Scientist: This site on a clan AA aspartic protease from Archaeoglobales mixes exposed aromatic rings with acidic and basic side chains. How does a 64-residue minibinder cover the rings while accommodating the charges?

Target: MKFFPLVEFPCLGIKVENAFTGKRYPESGEVVAIIDTGYEGFLMLPEDIFTQLEFSKLSMSERTLLMPDGRILKTKGTYGFVIVNDYRVDGFIETSEIGEVILGLEFLSNFRITFDFCLKRLEIDTC

Starting binder: SDFFVRLLKYLAEETNDEFALESVEALRRAKTREEIYEVWVEARDRFFGKEDFEKKMQEVLRER

The predicted pose of the binder on its target:
Amino acid sequence: MKFFPLVEFPCLGIKVENAFTGKRYPESGEVVAIIDTGYEGFLMLPEDIFTQLEFSKLSMSERTLLMPDGRILKTKGTYGFVIVNDYRVDGFIETSEIGEVILGLEFLSNFRITFDFCLKRLEIDTC
Amino acid sequence: SDFFVRLLKYLAEETNDEFALESVEALRRAKTREEIYEVWVEARDRFFGKEDFEKKMQEVLRER
Repeated sequence: MKFFPLVEFPCLGIKVENAFTGKRYPESGEVVAIIDTGYEGFLMLPEDIFTQLEFSKLSMSERTLLMPDGRILKTKGTYGFVIVNDYRVDGFIETSEIGEVILGLEFLSNFRITFDFCLKRLEIDTC
Repeated sequence: SDFFVRLLKYLAEETNDEFALESVEALRRAKTREEIYEVWVEARDRFFGKEDFEKKMQEVLRER
């Protein structure tokens, strides 16, 4: 079980890795990812980060997502890794017009996660 | 997901490459996601740049 600070909204520090080139973002430290249970996918990236990781050089698949506001969102993506502290998880990493780094239900389904607002922390454990 | 496991198994079956076959055996012994990642990194480092490996990797990326 690992503990993470819960500031004002659910988020995690992560690194992202291209499985074929080994390229990582960020090169040092972590990027903040929003935890959004309304997003059904694994990881959404802004297009500039997605391109910097060289995912655009790989064959990609398209997905169609239904957003919480009722919009239909078209994405494109491929498989890669997300690194959270000691945990490495593979999944479909995609990009769209949304300029946020977002972790969704496909990511969360790898863990038992507890939001403790009294202690201001996230508790993450493997199932 | 099981994507990288499926990729390595596909490559071993299509190429009969000794390292690909060893990688599949290592995957059978792996018990954690970290161990699977370590097998993937070693396979990538040994096969990256070989024409057949890259073609097969791209074919599996397109598969549903």

Colleague: Every structure and outcome here is a computed prediction, not a laboratory measurement. Each mutant is made from the incumbent, the best design so far, and compared with it.

Scientist: Do leucines in place of Phe3 and Phe4, lysine in place of Arg33 and methionine in place of Leu61 improve the fit?

Colleague: No, predicted binding worsens. Binder Phe3 and Phe4 rest against target Tyr79, with Phe4 also reaching Ala19, Phe81 and Asp90, while the other two positions only graze the target. Leucines may cover too little, but the mutant's placement is uncertain and no swap is isolated.

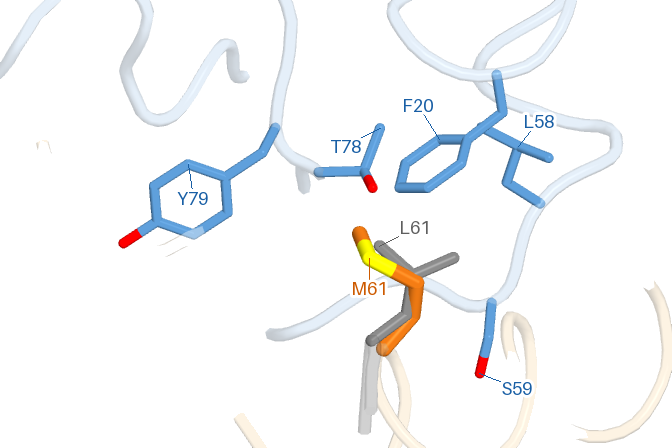
Methionine in place of Leu61 near target Ser59, Thr78 and Tyr79, with the old side chain gray, the new orange and the target blue. Dashes in these pictures mark polar contacts in a single prediction; the text goes by what most predictions agree on, which may be fewer bonds.

Scientist: How does serine in place of Arg44 alter recognition?

Colleague: Predicted recognition worsens, with no reliable docking. The arginine hydrogen-bonds to the backbone of target Ala19 and lies against Phe20. Serine is probably too short for either job.

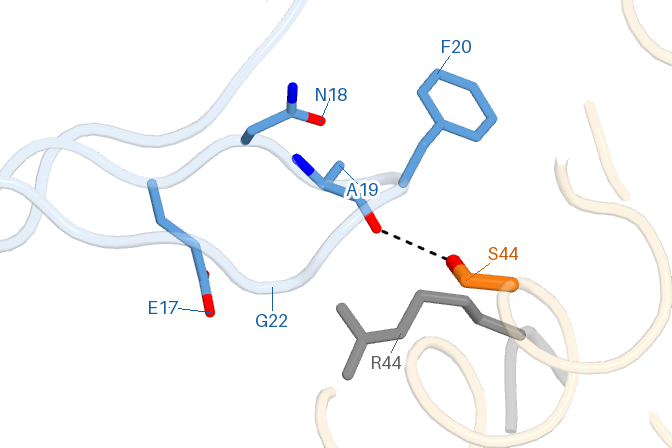
Serine in place of Arg44, near target Ala19 and Phe20.

Scientist: Is tyrosine in place of Phe4, with isoleucine in place of Leu7, a downgrade?

Colleague: Yes, a predicted downgrade, with an unsettled pose. Phe4 sits among target Ala19, Tyr79 and Phe81, and Leu7 meets Phe20. An added hydroxyl or shifted branch could disturb that packing.

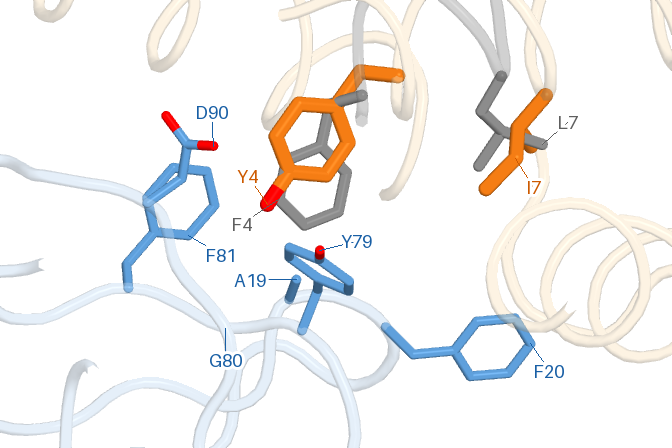
Tyrosine in place of Phe4 and isoleucine in place of Leu7, near target Phe20, Tyr79 and Phe81.

Scientist: Is the binder improved by tyrosine in place of Phe3, leucine in place of Phe4, histidine in place of Tyr37 and lysine in place of Arg44?

Colleague: It appears not; modelled binding worsens. All four originals touch the target, Tyr37 by hydrogen-bonding to its Glu17 and leaning on Phe81 and Arg88. Without a trustworthy pose, blame cannot be assigned.

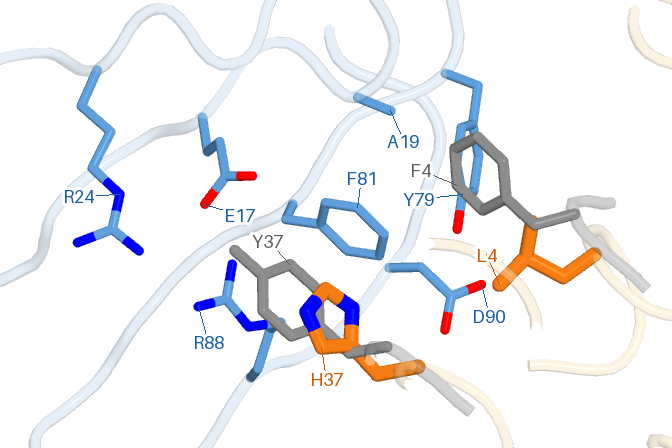
Leucine in place of Phe4 and histidine in place of Tyr37, near target Glu17, Phe81 and Arg88.

Scientist: Is weaker binding predicted with tyrosine in place of Leu7, isoleucine in place of Arg33, alanine in place of Tyr37 and glutamate in place of Arg44?

Colleague: Yes, weaker binding is predicted, again without a dependable pose. Alanine removes the ring from target Phe81, and glutamate may repel target Glu17.

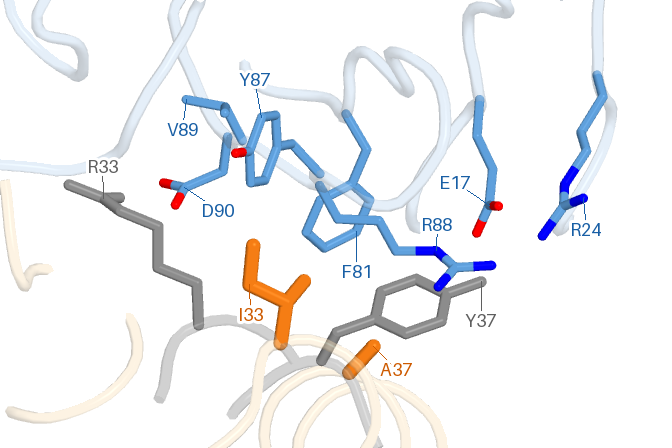
Alanine in place of Tyr37 and isoleucine in place of Arg33, overlaid on the earlier pose near target Phe81 and Arg88.

Scientist: Does serine in place of Asp2 improve complementarity?

Colleague: Yes, predicted binding improves. The aspartate has no stable contact, whereas serine takes over from binder Ser1 in hydrogen-bonding to target Asp90, joined by the Phe3 backbone. Trading a like charge for a donor plausibly suits that carboxylate. This becomes the incumbent.

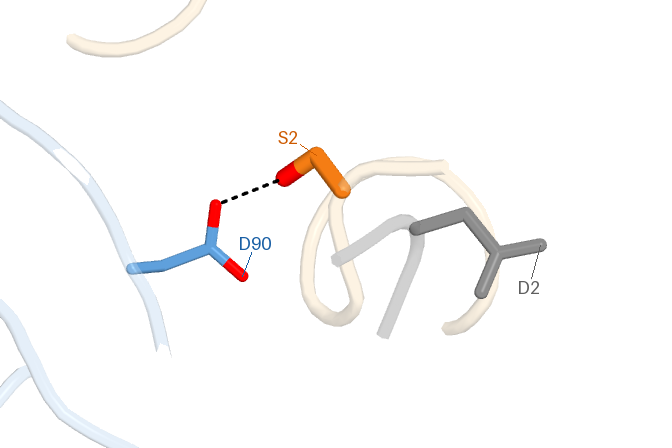
Serine in place of Asp2, beside target Asp90.

Scientist: How do isoleucine in place of Leu11 and phenylalanine in place of Ala43 alter recognition?

Colleague: Predicted recognition improves greatly, and both are kept. Neither position holds a target contact before or after. Elsewhere, binder Phe53 gains target Phe20 and binder Glu54 hydrogen-bonds to target Ser59, though Phe3's backbone bond goes. Internal repacking may reposition the last helix.

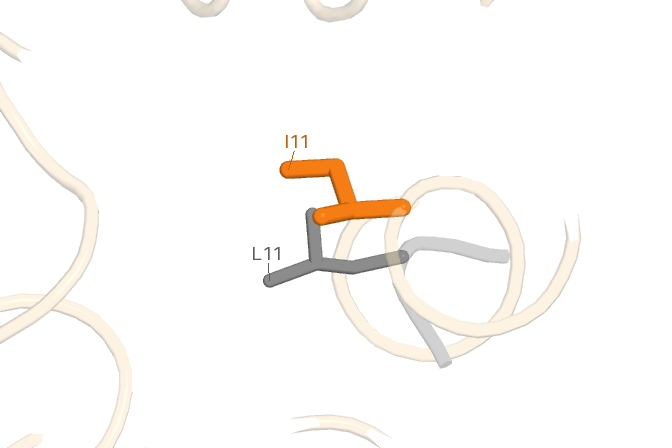
Isoleucine in place of Leu11, with no target residue close enough to draw.

Scientist: Should glutamine in place of Glu34 count as a downgrade?

Colleague: Yes, a large predicted one. Glutamate forms a salt bridge with target Arg88, which neutral glutamine merely brushes. Packing on target Leu58 and Ser59 also slips, and new hydrogen bonds elsewhere apparently cannot compensate.

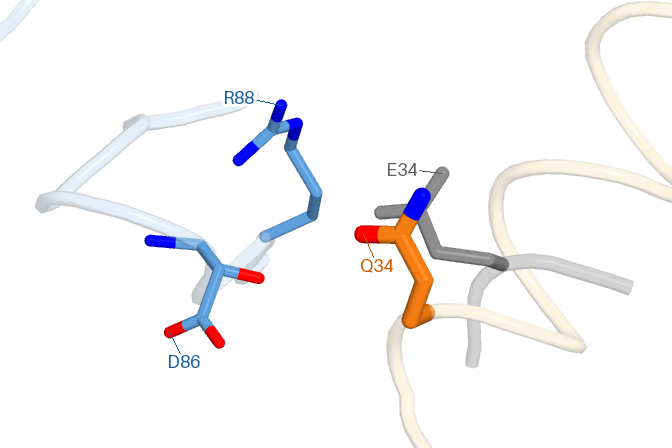
Glutamine in place of Glu34, near target Asp86 and Arg88.

Scientist: Is the binder improved by glutamine in place of Glu34 together with aspartate in place of Val41, lysine in place of Glu42 and alanine in place of Arg62?

Colleague: It appears so in the prediction, and all four carry forward. Asp41, replacing a valine without steady contacts, takes over the salt bridge to target Arg88 despite nearby Glu17. Gln34 now nestles against target Tyr87 and bonds to Arg88's backbone, while binder Tyr37 leaves target Glu17. Positions 42 and 62 stay off the interface. Relocating the acid may rescue the glutamine, though Asp41 is never tested alone.

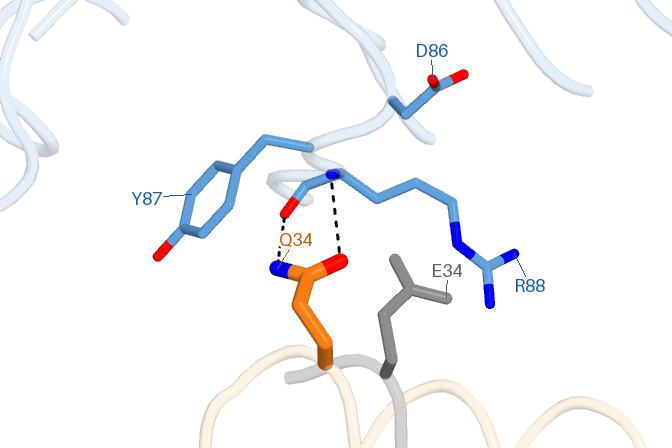
Glutamine in place of Glu34, near target Asp86, Tyr87 and Arg88.

Scientist: Is the mutant with valine in place of Met57 expected to bind less well?

Colleague: Yes, weaker binding is expected. Methionine spans target Phe20 and Ser59; valine keeps only Phe20, probably for lack of reach. Binder Glu54 also loses target Ser59, and binder Phe48 loses target Leu58.

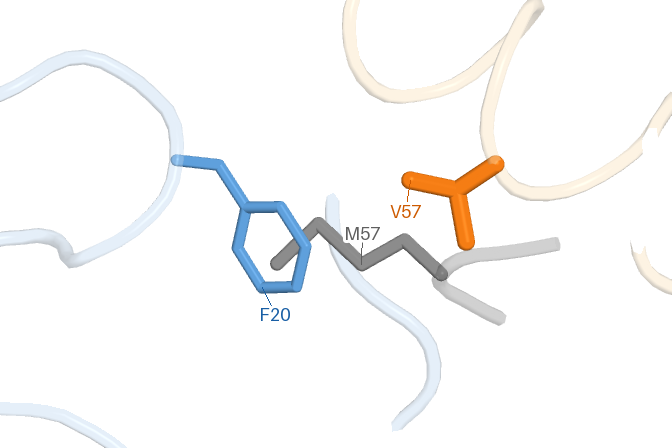
Valine in place of Met57 near target Phe20, with the old binder overlaid on the new pose.

Scientist: Does lysine in place of Tyr10 improve the fit?

Colleague: No, predicted binding is essentially unchanged. Neither side chain holds onto the target, and the incumbent stays.

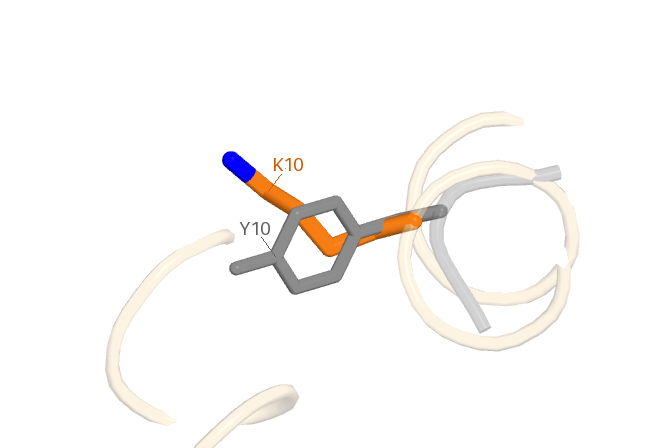
Lysine in place of Tyr10, with no target residue close enough to draw.

Scientist: How do lysine in place of Glu22 and valine in place of Met57 alter recognition?

Colleague: Predicted recognition worsens. Position 22 stays off the interface, and the losses at target Leu58 and Ser59 match those with valine alone.

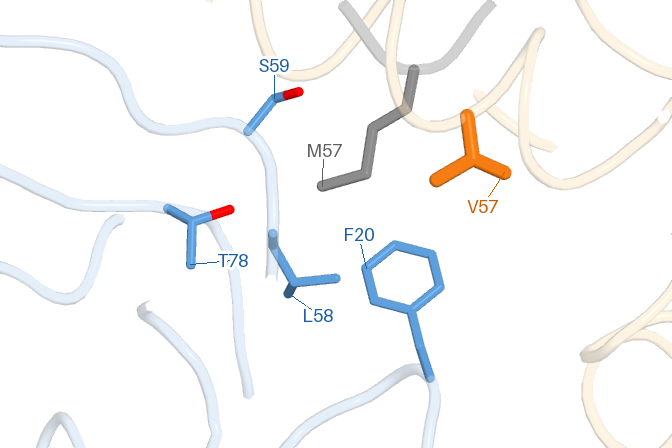
Valine in place of Met57, near target Phe20, Leu58 and Ser59.

Scientist: Is it a downgrade to put isoleucines in place of Leu27 and Met57, glycine in place of Phe48 and alanine in place of Lys56?

Colleague: Yes, a predicted downgrade. Glycine gives up Phe48's packing against target Phe20, Thr21 and Leu58, and Ile57, like valine, misses Ser59. Either loss could matter; the other positions have no lasting contacts.

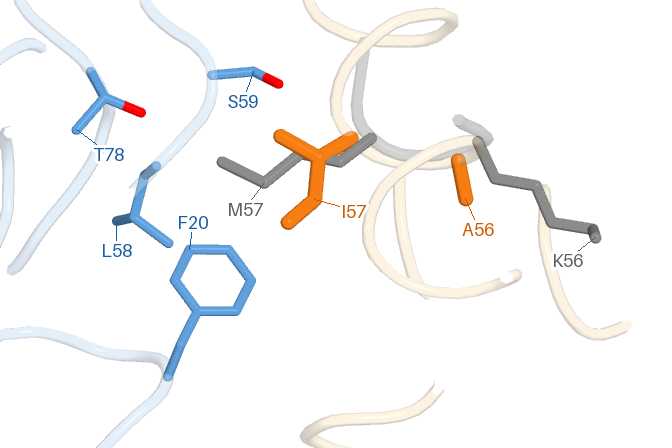
Isoleucine in place of Met57 and alanine in place of Lys56, near target Phe20 and Ser59.

Scientist: Is the binder improved by histidine in place of Phe3, aspartate in place of Gln34, valine in place of Tyr37 and asparagine in place of Gln58?

Colleague: It appears not; predicted binding worsens sharply, and the pose becomes uncertain. In the incumbent, Tyr37 lies across target Phe81, Arg88 and Val89 and hydrogen-bonds to Asp90, which valine is unlikely to reproduce. Phe3's and Gln34's contacts are at stake too.

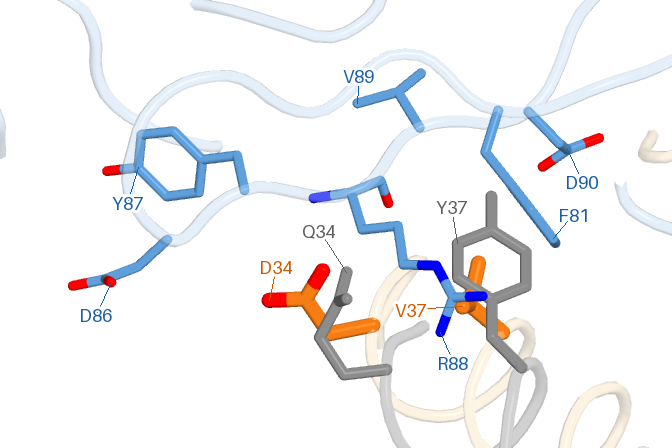
Valine in place of Tyr37 and aspartate in place of Gln34, near target Phe81, Arg88 and Asp90.

Scientist: Is weaker binding predicted with lysines in place of Phe47 and Gln58?

Colleague: Yes, much weaker binding is predicted. Phe47 has no steady contact and Gln58 only skims target Ser59; neither lysine engages. Packing on target Leu58, Ser59 and Met60 loosens, perhaps because Phe47 supports the binder's fold.

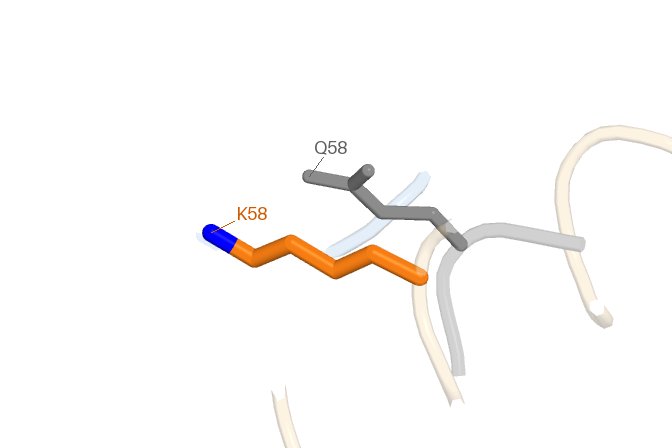
Lysine in place of Gln58, with the old binder overlaid on the new pose and no target residue close enough to draw.

Scientist: Do glutamate in place of Asp41 and tyrosine in place of Leu61 improve complementarity?

Colleague: No, predicted binding worsens greatly. Glutamate keeps the bridge to target Arg88, and tyrosine retains leucine's packing while adding hydrogen bonds to target Thr78 and Ser59's backbone. However, binder Arg44 loses its salt bridge to target Glu17, and binder Glu54 a bond to target Ser59. The larger side chains may displace useful neighbours.

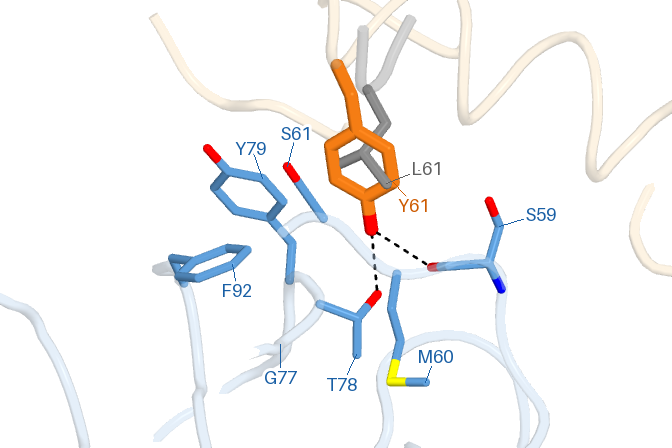
Tyrosine in place of Leu61, near target Ser59, Thr78 and Tyr79.

Scientist: How do methionine in place of Ser1 and valine in place of Met57 alter recognition?

Colleague: Predicted recognition worsens. Position 1 has no stable contact either way. Valine again misses target Ser59, and binder Leu61 slips off target Met60 and Tyr79.

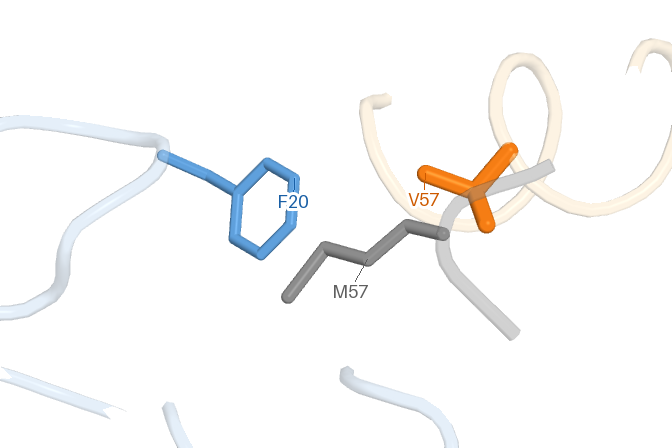
Valine in place of Met57 near target Phe20, with the old binder overlaid on the new pose.

Scientist: Which design is best overall?

Colleague: The incumbent carrying Ser2, Ile11, Gln34, Asp41, Lys42, Phe43 and Ala62. Its modelled interface is confident, and it is predicted to bind far better than the start.

Final binder: SSFFVRLLKYIAEETNDEFALESVEALRRAKTRQEIYEVWDKFRDRFFGKEDFEKKMQEVLAER

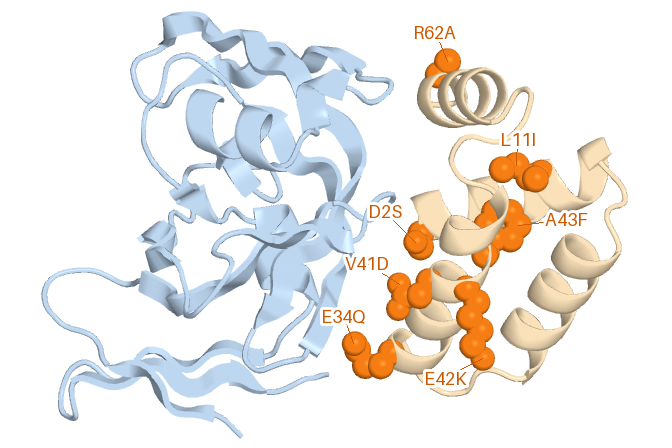
The final complex, with the target pale blue, the binder pale orange and side chains differing from the start as orange spheres.

Scientist: What does this target want from a binder?

Colleague: The predictions favor hydrophobic cover for target Phe20, Tyr79 and Phe81: aromatics at binder positions 3, 4, 37, 40, 48 and 53, leucines at 7 and 61, and a long methionine at 57. They favor serine at 2 for target Asp90, arginine at 44 for target Glu17 and Ala19, and an acid for target Arg88, best as Asp41 alongside Gln34. Ile11, Phe43 and Phe47 may help from within.

They disfavor leaving target Arg88 without an acidic partner, shortening binder positions 44 or 57, stripping away aromatic rings, and enlarging 41 and 61 together, even when that adds hydrogen bonds.